Student: The target is a bacterial colicin E3-like ribonuclease domain-containing protein: MPDGGGEDRKENPNKSESPTWKDKKMKNEGNGVKSTGKGKKKRFYDWDYTHNDIEVYDRNRRHLGSMNPTTGKMYKGPVKGRVLPK

The starting binder is an antibody Fv, numbered sequentially along each chain: VH: EVQLVQSGAEVKKPGESLKISCKGSGYNIALTFMGWVRQMPGKGLEWMGDIFLVGLDTTYSEKFKVQVTISADKSISTAYLQWSSLKASDTAMYYCARWTDIPLPGVDIYEAYWGQGTLVTVSS VL: DIVMTQTPLSLSVTPGQPASISCRSSQSLVDDNGDTDLHWYLQKPGQSPQLLIYKVSNRFSGVPDRFSGSGSGTDFTLKISRVEAEDVGVYYCSQDFDDSSTFGQGTKVEIK

The predicted pose of the binder on its target:
């Protein structure tokens, strides 16, 4: 689905209530950023307070899209040029 | 349904170039790698390399990294494997494979699907 | 590269009897998530490989429960509780722990 705003829209939980954000596989990276995996599989996660969802980045901190904070499904594509600051 | 459709069999002469393709459908590419696996006649499986479709990052087996080029066109969910100069020893079946390893709840699944294979025959 | 060593390389089984295939990795396959990145594939005669077991012990969708996987660290086992005719083919263990993937040599399973 190219746009995640369709018929499955629901009000997202706050960060503290997000089962995806609180998942035990998530590791703290500092500055509010979490990560999973290593090498080419490493992913970084940053909470988006505007939409209450999770922004996902690859190992090079380049944007991959947004993740549903309840289900963990990706529902937006990458924004060209968006990077996660170090 | 996930489908990986590879380009057809090839009969080539040594020294010729070749580019084969693998088109995927029915999946979310966000955390997906497309890889190439060689199987020489009567032999086992050899991972050649893969590409992360969204980021277009490639990773190669040391054995193959100077022999082939892996690329992709993410707008059509297609990965490519190419040789600049084929050798008779490149005669083999070449499979593409897609795998997804998503470690979070709700998408915490591992999947791997394979194309039908492309037979490449290189002979004088 | 991580070396994956399978034993035996060939196995002949009477229908209905169990089969067991070992796979050893040259280093631990436990990743940063606590998962173990060891998988099993079957290549039936004339077909593409298909995923059977992922992350040591998880059966992929549609795989019969007569297939089971076990092991830890560097030593892994695939078991077929009762071999059926459609189970013939070559079984491969594989790892994707590192950025490079590798396969074992394969174990050919035949019916005698």
């Amino acid at each position: 689905m190219p746009d995640g705003g369709g018929e499955d829209r629901k009000e997202n939980p706050n960060k503290s209530e997000s089962p995806t954000w609180k998942d035990k596989k998530m590791k703290n990276e500092g500055n509010g950023v979490k990560s999973t995996g290593k090498g080419k599989k490493k992913r970084f996660y940053d909470w988006d307070y505007t939409h209450n969802d999770i922004e996902v980045y690859d190992r090079n901190r380049r944007h991959l899209g947004s993740m549903n904070p309840t289900t963990g499904k990706m529902y937006k594509g990458p924004v060209k040029g968006r990077v996660l600051p170090k | 349904e996930v489908q990986l459709v590879q380009s057809g069999a090839e009969v080539k002469k040594p020294g010729e170039s070749l580019k084969i393709s693998c088109k995927g459908s029915g999946y979310n590419i966000a955390l997906t790698f497309m890889g190439w696996v060689r199987q020489m006649p009567g032999k086992g499986l050899e991972w050649m390399g893969d590409i992360f479709l969204v980021g277009l990052d490639t990773t190669y087996s040391e054995k193959f990294k100077v022999q082939v080029t892996i690329s992709a066109d993410k707008s059509i969910s297609t990965a490519y494997l190419q040789w600049s100069s084929l050798k008779a020893s490149d005669t083999a079946m070449y499979y593409c494979a897609r795998w997804t390893d998503i470690p979070l709840p709700g998408v915490d699944i591992y999947e791997a699907y394979w194309g039908q294979g492309t037979l490449v025959t290189v002979s004088s | 590269d991580i070396v994956m060593t399978q034993t035996p390389l060939s196995l002949s089984v009477t229908p209905g009897q169990p089969a067991s295939i070992s796979c050893r990795s040259s280093q631990s396959l436990v990743d940063d998530n606590g998962d173990t990145d060891l998988h099993w594939y079957l290549q039936k005669p004339g077909q593409s490989p298909q995923l059977l077991i992922y992350k040591v012990s998880n059966r992929f969708s549609g795989v019969p429960d007569r297939f089971s996987g076990s092991g830890s660290g560097t030593d892994f086992t695939l078991k077929i509780s009762r071999v059926e005719a459609e189970d013939v083919g070559v079984y491969y263990c594989s790892q994707d722990f590192d950025d490079s993937s590798t396969f074992g040599q394969g174990t050919k399973v035949e019916i005698k």

What is the site like?

Tutor: It is mostly loops, rich in lysine. VH D50 pairs with target K40, VH D101 and VL D96 with target K41, and VH F52 rests against target L64. The structures and effects here are a model's predictions, plausible but unverified.

Student: Is the candidate with VH F33V and D101R worse at binding than the start?

Tutor: Yes, it is predicted to be far worse, with no reliable pose. In the parent sequence, VH F33 lies against target K40. Valine offers less surface, and arginine probably repels target K41 where aspartate attracts it.

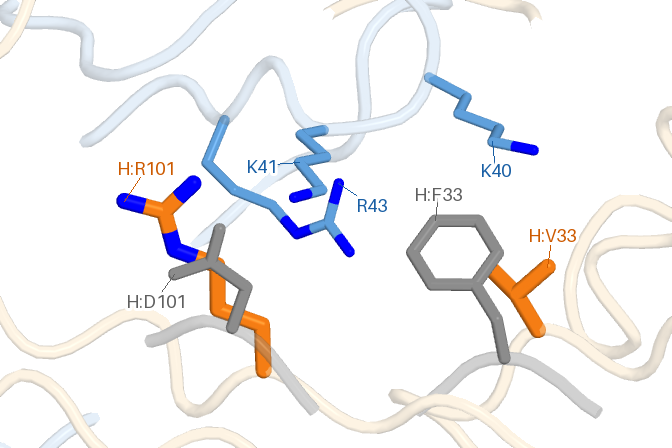
VH F33V and D101R (old side chains gray, new orange) beside target K40, K41 and R43 (blue). In every panel, a dashed line is a polar contact in that particular model; some don't hold up in repeat predictions, and the text doesn't count them.

Student: What is your best estimate for VH D50Q, D101E and P103Q: is binding strengthened, weakened or preserved?

Tutor: Greatly weakened, by this estimate. The substitutions alter the partners of target K40, K41 and T36, respectively. Neutralizing VH D50 may matter, but no dependable pose emerges to check.

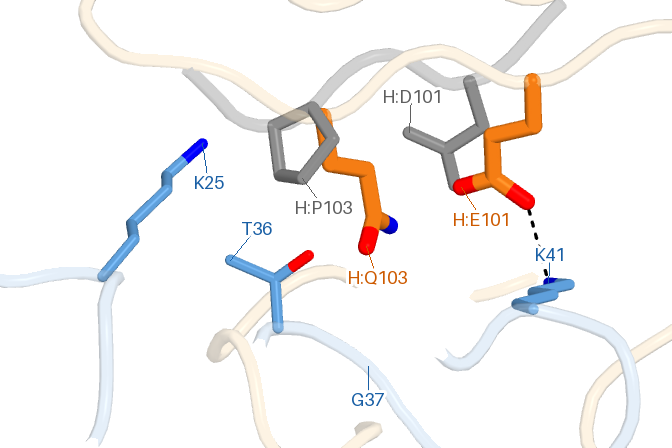
VH P103Q and D101E near target T36, G37 and K41.

Student: Which binds more tightly, the parent sequence or a candidate with VH A30I, VH F33E and VL D99Y?

Tutor: The parent, by a wide predicted margin. VH I30 reaches target P78, but VH E33 only grazes target K40, and VL Y99 gives up the salt bridge to target R59. Those losses likely dominate.

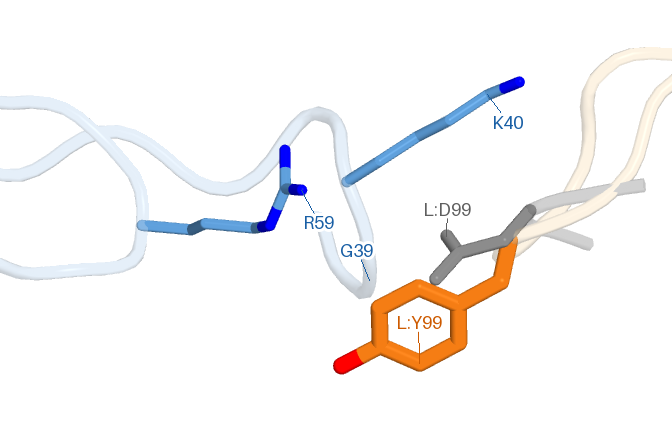
VL D99Y with target G39, K40 and R59.

Student: Would VH L31Q, F33W and D50W help or hurt the interaction?

Tutor: Hurt, in the model. VH Q31 meets target M74, and both tryptophans touch target K40, but that lysine loses its salt bridge and a hydrogen bond from VL D99. Packing seems a poor substitute for charge pairing.

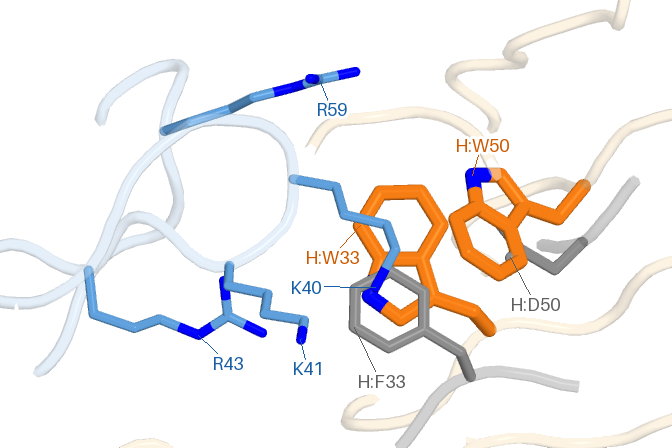
VH F33W and D50W near target K40, K41, R43 and R59.

Student: Do VH D50Y, T59Q and V107Q make a weaker binder?

Tutor: Yes, a weaker one is predicted. VH Q107 keeps valine's contact with target G72, and VH Q59 stays peripheral. A ring again replaces the salt bridge to target K40, the likeliest cost.

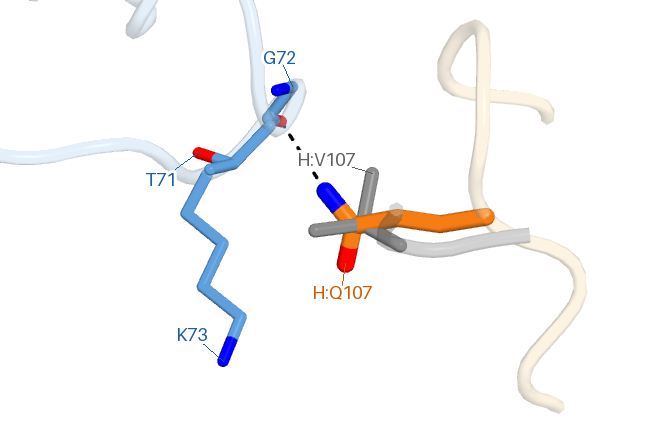
VH V107Q beside target T71, G72 and K73.

Student: Is the candidate with VL D37E and D96S worse at binding?

Tutor: No, it is predicted to be better, and becomes the parent sequence. VL S96 loses the salt bridge to target K41 but keeps its backbone hydrogen bond, while VL E37 makes no lasting contact. The gain may be indirect: the VH CDR3 backbone forms new hydrogen bonds to target D23 and K25.

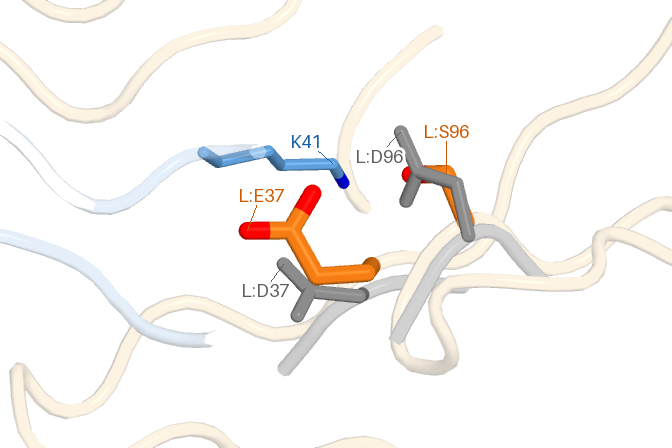
VL D96S and D37E with target K41.

Student: Do you expect VH A30L and F33W to strengthen, weaken or preserve binding?

Tutor: Weaken it, by this estimate. VH L30 remains marginal, and VH W33 adds contact with target K41. However, VH I102 and P103 lose their packing against target R43 and K41, so the larger ring may crowd its neighbors.

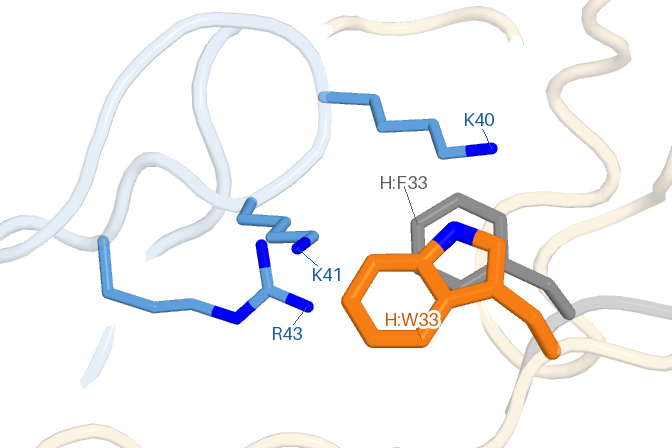
VH F33W beside target K40, K41 and R43.

Student: Compare VH I29F, G55K and P103L with the parent sequence: which binds more tightly?

Tutor: The candidate, as modelled, so all three carry forward. The pose shifts. VH F29 lies along target M74 through G77, where isoleucine has no stable contact. VH K55 supplies a side chain that glycine lacks, resting on target R62 and L64 and bonding to the target's H63 backbone. These gains apparently outweigh losing proline's contacts with target T36, G37 and K41.

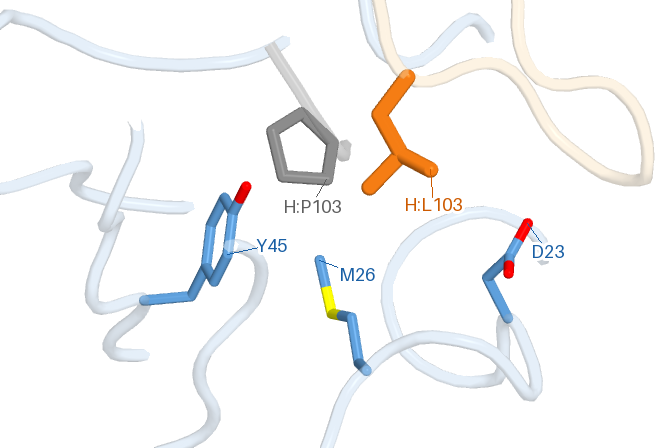
VH P103L near target D23, M26 and Y45, with the old binder laid onto the new pose.

Student: Would VH W99E and VL F97Y help or hurt?

Tutor: Neither, really, in the prediction, so the parent stays. VH E99 gains a salt bridge to target K41, but VL E37 loses the one it makes by now, suggesting an even trade. VL Y97 stays against target K38 and adds a backbone hydrogen bond.

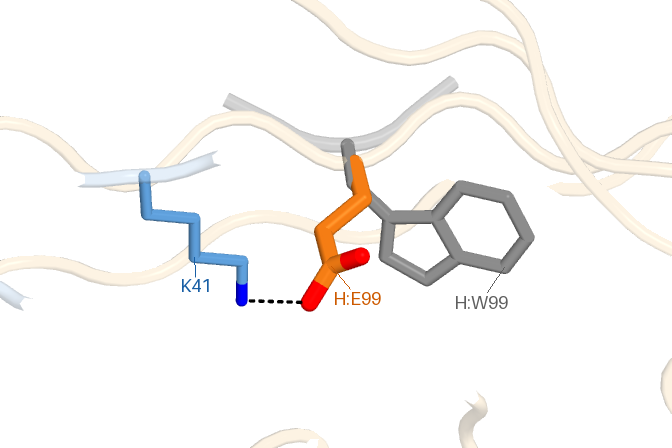
VH W99E with target K41.

Student: Do VH P105N and VL F97Y make a weaker binder?

Tutor: Yes, weaker as computed. VL Y97 behaves as before. Where proline only brushes the surface, VH N105 bonds to target T20, D23 and T70. Yet VH F29 loses target M74, K76 and G77, which may cost more than those bonds return.

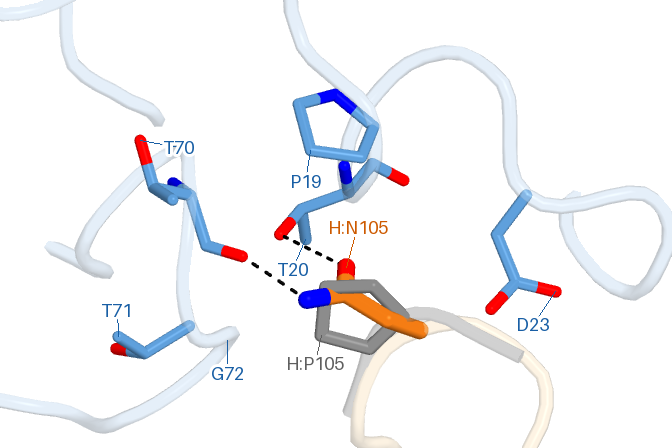
VH P105N among target P19, T20, D23, T70 and T71.

Student: Is the candidate with VH L31D, VH L104D and VL N33G worse at binding?

Tutor: Yes, far worse by prediction. VH D31 abandons leucine's packing against target R43, L64 and M74, and VL G33 loses asparagine's hydrogen bonds to the target backbone at K25 and G37. VH 104 makes only glancing contact either way.

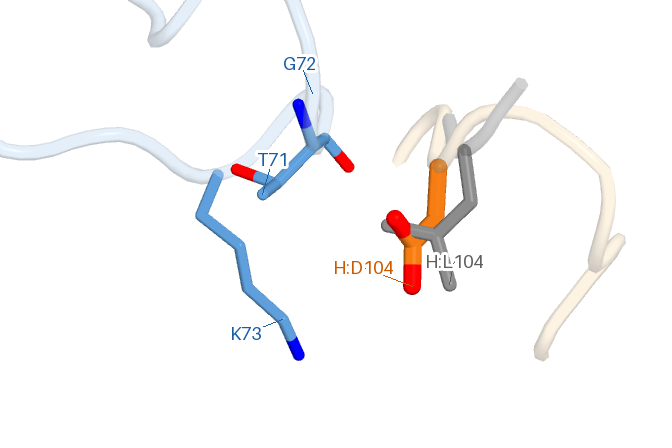
VH L104D near target T71, G72 and K73.

Student: What is your estimate for VH F29L, K55Y and G106E: stronger, weaker or preserved binding?

Tutor: Preserved, by this estimate, and the parent is kept. VH L29 lets go of target M74 through G77, while VH E106 skims target D23. VH Y55 retains lysine's contacts and adds packing against target H63, which may compensate.

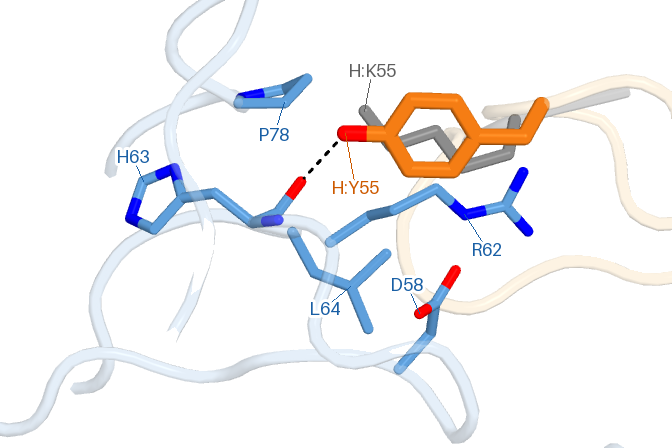
VH K55Y beside target R62, H63 and L64.

Student: Which binds more tightly, the parent sequence or the candidate with VH F29T and D50W?

Tutor: The parent is predicted to, by far, and the candidate finds no convincing pose. It removes both the ring on target M74 through G77 and the charge paired with target K40; their separate costs are unknown.

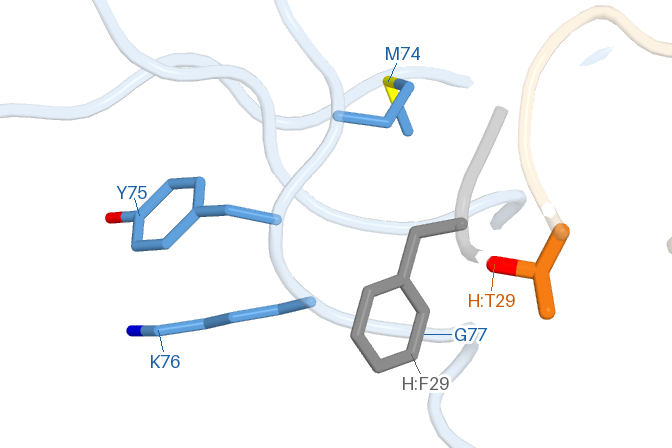
VH F29T near target M74 through G77, with the candidate laid onto the parent's pose.

Student: Would VH F29Y with VL D35S and D98K help or hurt?

Tutor: Help, the model says, making this the parent sequence. VH Y29 keeps phenylalanine's contacts. VL S35 drops the salt bridge to target K25, but VL K98 settles against target K38, VL D32 pairs with that same lysine, and VL N33 bonds to the target's S35 backbone. No substitution can take the credit alone.

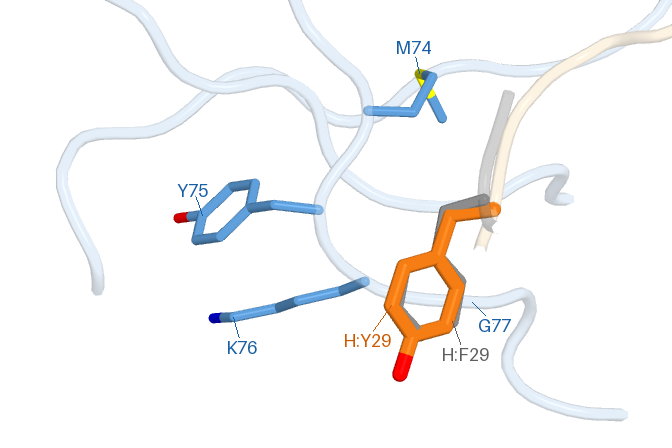
VH F29Y with target M74 through G77.

Student: Do VH Y29L and F52K make a weaker binder?

Tutor: Yes, much weaker by prediction, with no trustworthy pose. The rings against target M74 through G77 and L64 both go. Since an earlier candidate tolerates VH L29, suspicion falls on placing a charge beside the target's hydrophobic L64.

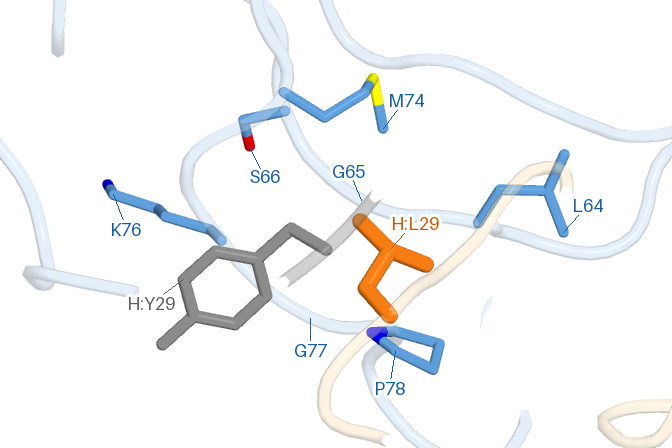
VH Y29L near target L64, M74, K76 and G77.

Student: Which design is best overall?

Tutor: The one with VH I29Y, G55K and P103L and VL D35S, D37E, D96S and D98K, which has a confidently modelled interface and is predicted to bind far better than the start: VH: EVQLVQSGAEVKKPGESLKISCKGSGYNYALTFMGWVRQMPGKGLEWMGDIFLVKLDTTYSEKFKVQVTISADKSISTAYLQWSSLKASDTAMYYCARWTDILLPGVDIYEAYWGQGTLVTVSS VL: DIVMTQTPLSLSVTPGQPASISCRSSQSLVDDNGSTELHWYLQKPGQSPQLLIYKVSNRFSGVPDRFSGSGSGTDFTLKISRVEAEDVGVYYCSQSFKDSSTFGQGTKVEIK

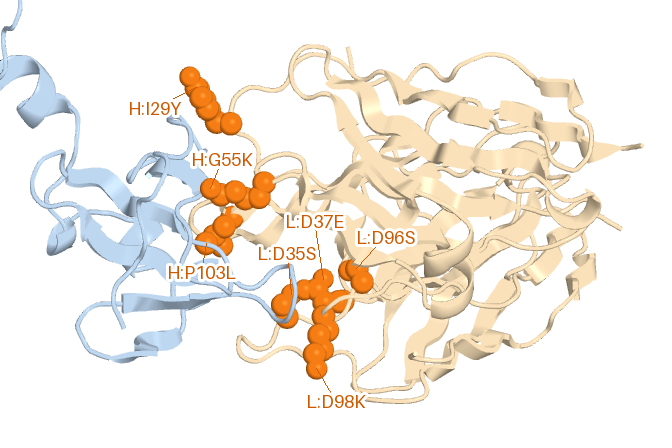
The final complex, with the target pale blue, the binder pale orange and the changed side chains as orange spheres.

Student: What does this target want from a binder?

Tutor: The predictions favor well-placed acids: VH D50 for target K40, VH D101 and VL E37 for target K41, and VL D32 and D99 for target K38 and R59. Placement seems to matter more than total charge, since improved candidates shed the aspartates at VL 35, 96 and 98.

They also favor phenylalanine at VH 33 against the target's lysines, hydrophobic VH L31 and F52 around target L64, a large side chain at VH 55, and asparagine at VL 33 to bond with the target backbone. An aromatic at VH 29 covers target M74 through G77, though one candidate manages without it.

Because the substitutions come in groups, the warnings are inferences: avoid replacing VH D50 or F33, reversing the charge at VH 101, or putting charges at VH 31 and 52.